An arginine, set beside an isoleucine in one loop, is the most distinctive residue of this site on a bacterial DUF2188 domain-containing protein. The binder designed against it was a nanobody. All structures and effects on binding described here were predicted by computation, and none should be taken as an experimental result.

Target: MTDKDRHVVPNPNGGWEVKKPGAGRASAHTDTQAQASARAREITANTGGETVVHGRDGRIRQKDTSPKGHDPNPPRDKR

Starting nanobody: QVQLQESGGGLVQAGGSLRLSCAASGSISSIDNMGWYRQAPGKQRELVAVIFDTYTKYADSVKGRFTISRDNAKNTVYLQMDSLRPEDTAVYYCNAQILSRDLEDYWGQGTQVTVSS

Computed backbone of the complex, before any changes:
Amino acid sequence: MTDKDRHVVPNPNGGWEVKKPGAGRASAHTDTQAQASARAREITANTGGETVVHGRDGRIRQKDTSPKGHDPNPPRDKR
Amino acid sequence: QVQLQESGGGLVQAGGSLRLSCAASGSISSIDNMGWYRQAPGKQRELVAVIFDTYTKYADSVKGRFTISRDNAKNTVYLQMDSLRPEDTAVYYCNAQILSRDLEDYWGQGTQVTVSS
């Protein structure tokens, strides 16, 4: 979408990356998808953008709008 | 609504090359993620290559032989397939994903690639 967004993608050499659209370098590199997602959500909480998570097959699986600038919602277990 | 049209498939000798193209048309505001997937008879559809911005990912079985590229002005993705092998024989499908309010996911109808020995 925009430079406010962050994408969580698998790294070909192992681990995960947080990438900003249009940037040549990753914003972060982590061992696990959960760590990369958490880092991306910290960034988008500040930018107001979306955290976009890709699966291991490269396809986008999840898109989250930053919730921290809005009314809090109770946690949900969506399985 | 987006339509995807693949082209460039066909019959080729082992060691040969093909270039696949996939053009997106219709109500296109932007396409965020594009890729190629393939399915051989009796097998599950598998990743071949995907491209998002400057990020690319390839299946291990095609690394060094296949190259994905994209022309954003034409909403077209390409797959250059070199050093083809009989095990590359499959129907190749184009996938496009659009990040709107919801995630939109589109597939082409596929193009047959057959590699003979």

Numbering runs sequentially along each chain, without an antibody scheme. In the starting model, that arginine, target R59, formed a salt bridge with binder D105 and lay against framework residues Y37 and W107. Binder N33, Q97, L99 and L103 gathered around target I60, while CDR2 covered target H7, V9, P10, K19 and H54. Each mutant was built on the incumbent, the best design so far, and compared with it.

F52W/I98L was predicted to be strongly deleterious. In CDR2, F52 had rested on target H7 and H54, whereas I98 in CDR3 had no stable contact. The mutant could not be placed reliably on the target, so its contacts offered no explanation.

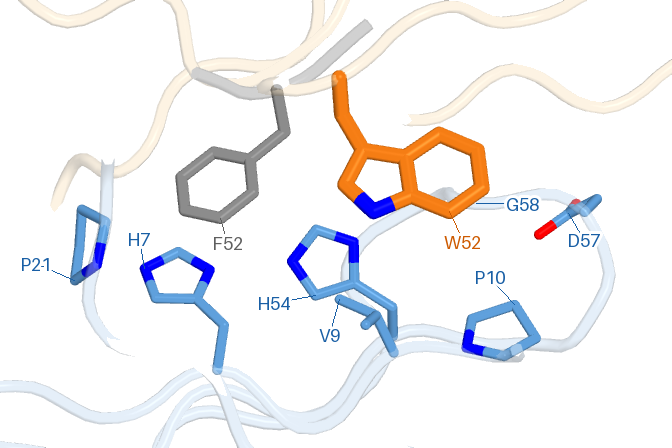
F52W amid target H7, V9, P10, P21 and H54, with the old side chain gray, the new one orange and target residues blue. Throughout, dashed lines are the polar contacts of just the one model drawn; only those that persist from model to model count as bonds in the text.

I98L alone came out neutral. Neither side chain engaged the target consistently. The preceding loss therefore probably arose from W52, or from the two mutations together.

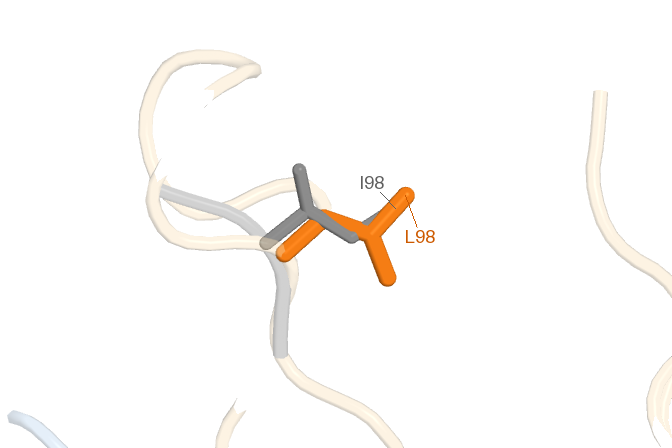
I98L, with no target residue near enough to be drawn.

V50I/Y55L/L99T was also predicted to be neutral. In CDR2, I50 added target R59 to its G58 contact, while L55 kept V9 but gave up P10 and K19. In CDR3, T99 lost target V52 and gained a backbone hydrogen bond to K63. Gains and losses may have cancelled.

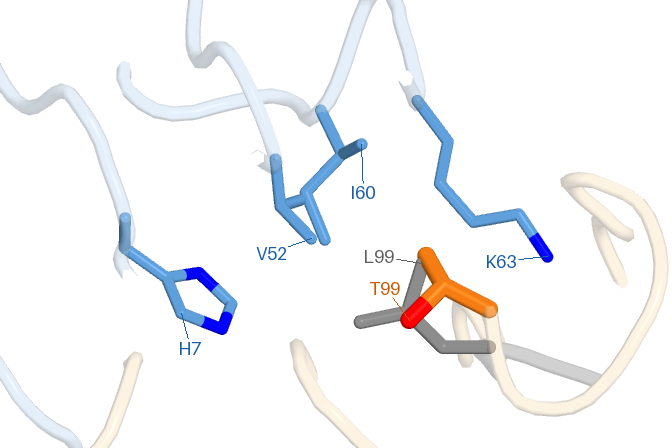
L99T with target H7, V52, I60 and K63.

The calculation neither favored nor disfavored F52L/K57R/D102G. L52 traded target H54 for M1 and I60, and R57, also in CDR2, added a hydrogen bond to the target R56 backbone. G102 in CDR3 dropped a marginal contact, and binder D53 and Y55 lost their hydrogen bonds to the target backbone.

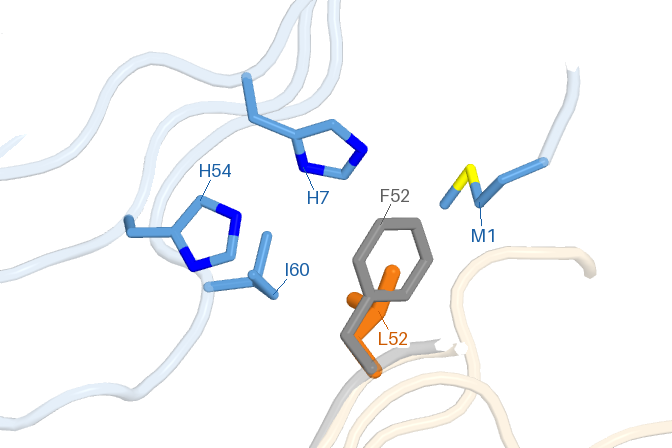
F52L with target M1, H7, H54 and I60, the old binder overlaid on the new pose.

D32T/Y55R/D102V was strongly disfavored and gave no dependable pose. Both aspartates had only grazed the target, but Y55 had covered target V9, P10 and K19. A positive charge beside that lysine is a plausible culprit, although no mutation was tested separately.

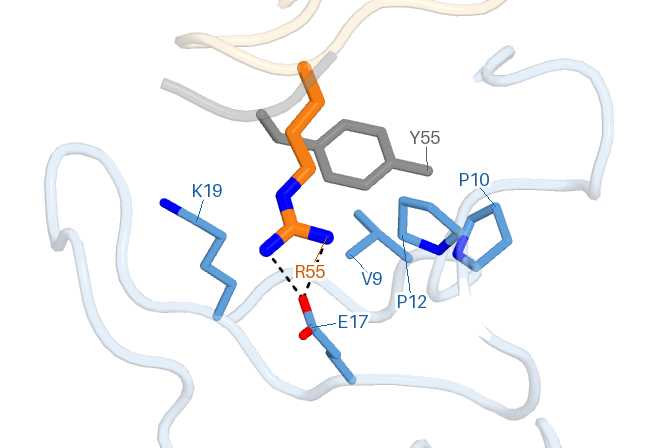
Y55R among target V9, P10, P12, E17 and K19.

K57L was predicted to be strongly beneficial and became the incumbent. The lysine had touched only target P10, while leucine lay against both P10 and P12. Proline rings offer a nonpolar surface, which leucine can presumably cover without the cost of pulling a charge out of water.

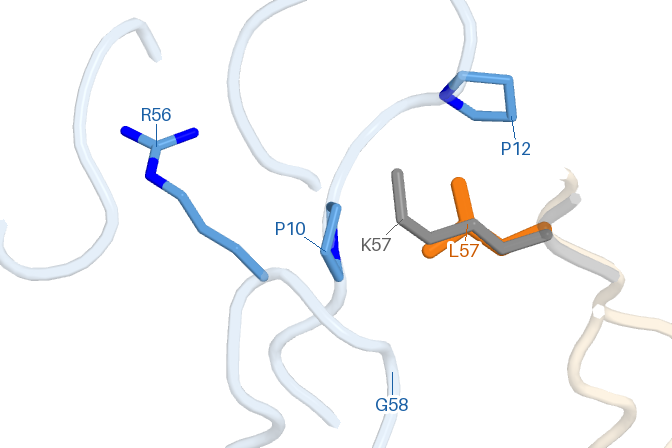
K57L with target P10, P12, R56 and G58.

F52W/L99M scored as neutral. W52 retained target H7 and H54 and extended to M1, K19 and P21, and M99 added M1 to its V52 and I60 contacts. Tryptophan was tolerated in this background, but the wider contact brought no clear predicted gain.

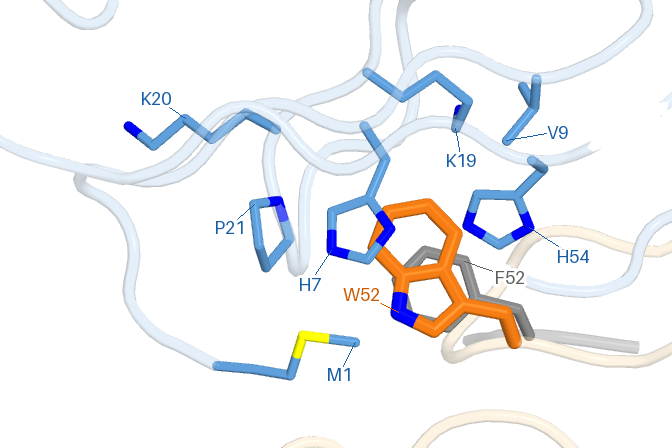
F52W with target M1, H7, K19, P21 and H54.

The calculation strongly disfavored L57D. The aspartate lost both target prolines, and the binder's framework K63 lost a hydrogen bond to the target P12 backbone. A short, charged side chain probably stays in water rather than covering this nonpolar patch.

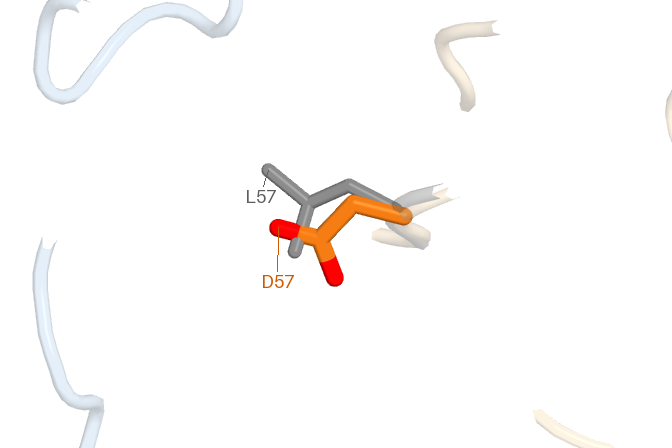
L57D, with the old binder overlaid on the new pose and no target residue close enough to show.

I31H/F52W/L99M was predicted to be beneficial and took over as the incumbent. In CDR1, H31 reached target T2, where isoleucine had made no lasting contact. W52 again spread onto target K19 and P21, M99 kept only V52, and binder D102 gained a salt bridge to target K63. Since F52W/L99M had been neutral, I31H apparently made the difference, at least alongside those two mutations.

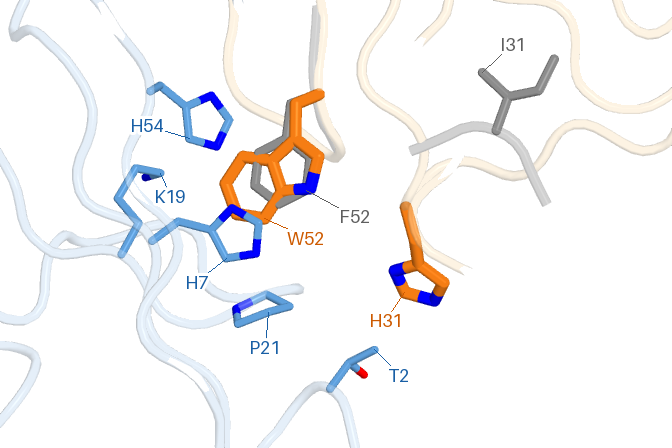
F52W and I31H with target T2, H7, K19, P21 and H54.

For L57M, the prediction was neutral, and leucine stayed. Methionine held target P10 and exchanged P12 for R56, suggesting that another sizeable nonpolar side chain can serve here.

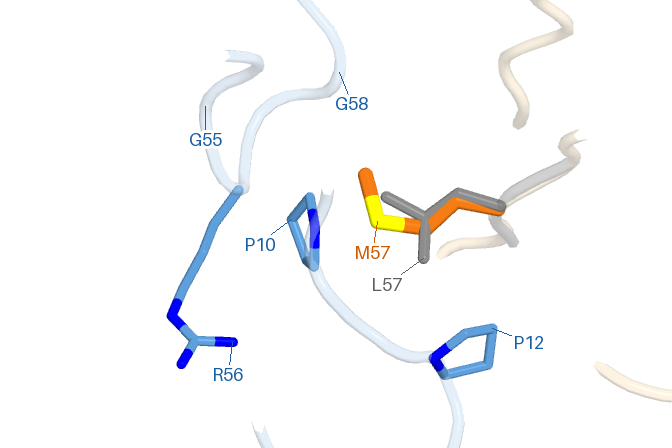
L57M with target P10, P12, G55, R56 and G58.

N33T was predicted to be deleterious. The CDR1 asparagine had hydrogen-bonded to the target G58 backbone and leaned on I60, both of which threonine merely brushed. Its shorter, branched side chain probably could not reach the backbone. Binder N95 and D102 also lost polar contacts with target R59 and K63, respectively.

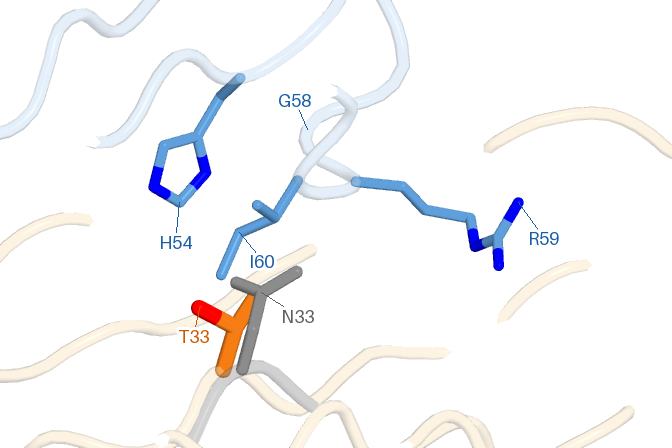
N33T with target H54, G58, R59 and I60.

D102W proved neutral in the calculation. The salt bridge to target K63 disappeared, but binder M99 touched that lysine, and the backbones of S100 and R101 hydrogen-bonded to it. CDR3 seemed to have interchangeable ways of holding it.

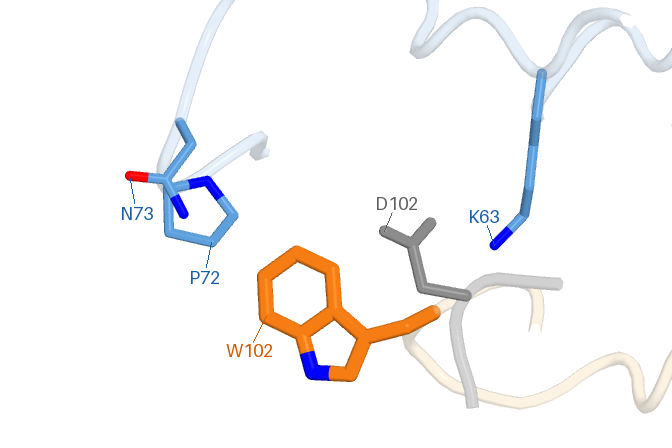
D102W with target K63, P72 and N73.

A strongly deleterious effect was predicted for W52L/L57H. Of the tryptophan's four target partners, L52 kept only H7, and H57 scarcely reached P10 or R56. Binder D53 and Y55 lost their hydrogen bonds to the target backbone too. CDR2 appeared to loosen as a whole, and the blame could not be divided.

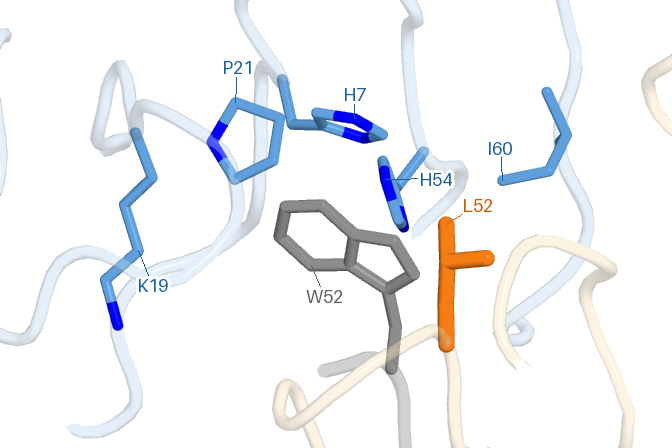
W52L with target H7, K19, P21, H54 and I60.

D53Y/L103F was favored by the calculation and became the incumbent. In CDR2, Y53 replaced a hydrogen bond to the target G22 backbone with packing against P21 and G22. In CDR3, F103 kept target I60 and exchanged K63 for H7. Flat rings suit proline, glycine and histidine surfaces, so either mutation or both may have helped.

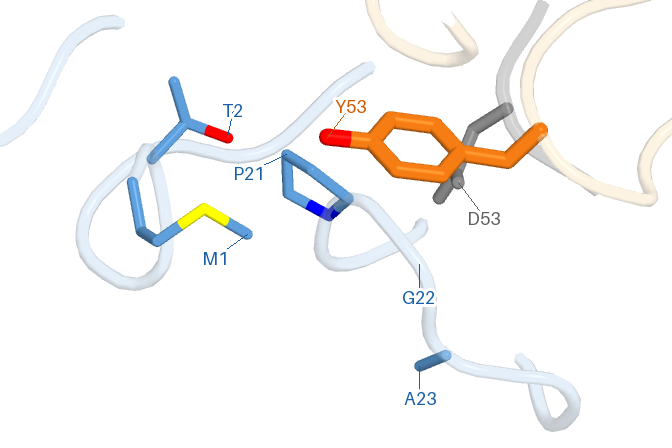
D53Y with target M1, T2, P21, G22 and A23.

N33H was disfavored by the calculation. Histidine preserved both the hydrogen bond to target G58 and the I60 contact, so the contacts did not account for the loss. The bulkier ring may simply have fitted less well.

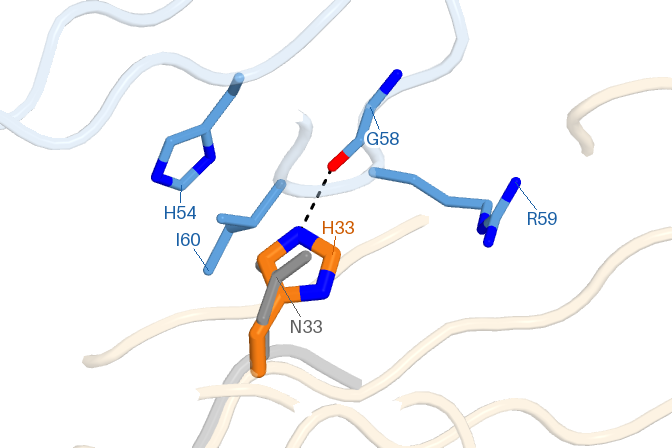
N33H with target H54, G58, R59 and I60.

H31I/Y53L was predicted to be strongly deleterious. I31 lost the histidine's faint contact with target M1, and L53 touched M1 and P21 but left G22. The salt bridge from binder D102 to target K63 also went. This fitted a preference for rings at these positions, without showing which mattered more.

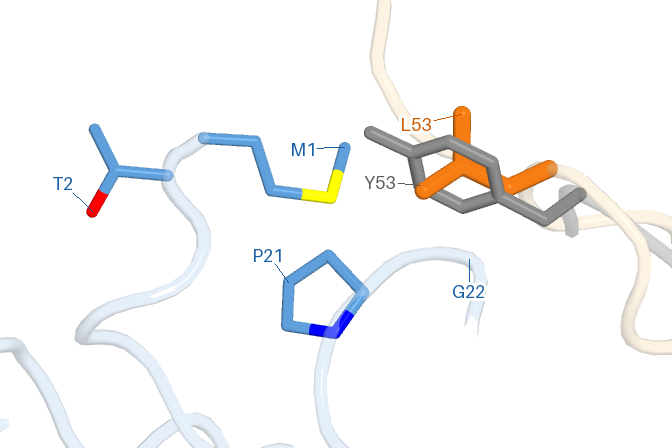
Y53L with target M1, T2, P21 and G22.

The calculation disfavored W52L on its own. Leucine retained target H7 but lost P21 and H54, presumably being too small to span them. It had been tolerated in place of phenylalanine in an earlier triple mutant, so the cost may depend on its neighbors.

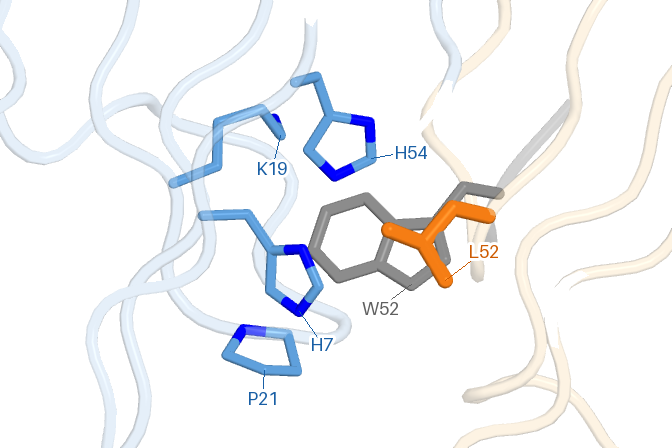
W52L with target H7, K19, P21 and H54.

The best design overall carried I31H/F52W/D53Y/K57L/L99M/L103F. It was strongly favored over the starting nanobody, and its interface was predicted with confidence.

Final nanobody: QVQLQESGGGLVQAGGSLRLSCAASGSISSHDNMGWYRQAPGKQRELVAVIWYTYTLYADSVKGRFTISRDNAKNTVYLQMDSLRPEDTAVYYCNAQIMSRDFEDYWGQGTQVTVSS

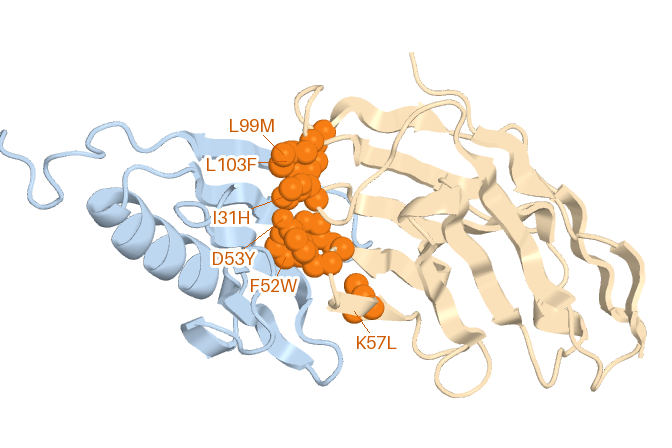
The final complex, with the target pale blue, the binder pale orange and side chains that differ from the start as orange spheres.

For this target, the predictions favor a nonpolar side chain at binder position 57, leucine or methionine, against target P10. Leucine also covered P12 and gave the clearest gain from one mutation. They favor tryptophan at 52 across target H7, P21 and H54 in the final background, and asparagine at 33 against the G58 backbone and I60. Binder H31, Y53 and F103 belong to the favored combination, though their support came from mutants with several changes. Binder Y55 lay over target V9 and K19, and Y37, Q97, D105 and W107 surrounded target R59, but the need for those four was never tested. Positions 98, 99 and 102 appeared more forgiving.

The predictions argue against aspartate at 57, threonine or histidine at 33, and shrinking W52 to leucine. Y55R, L57H and Y53L are also suspect, although each was disfavored only in company with other mutations.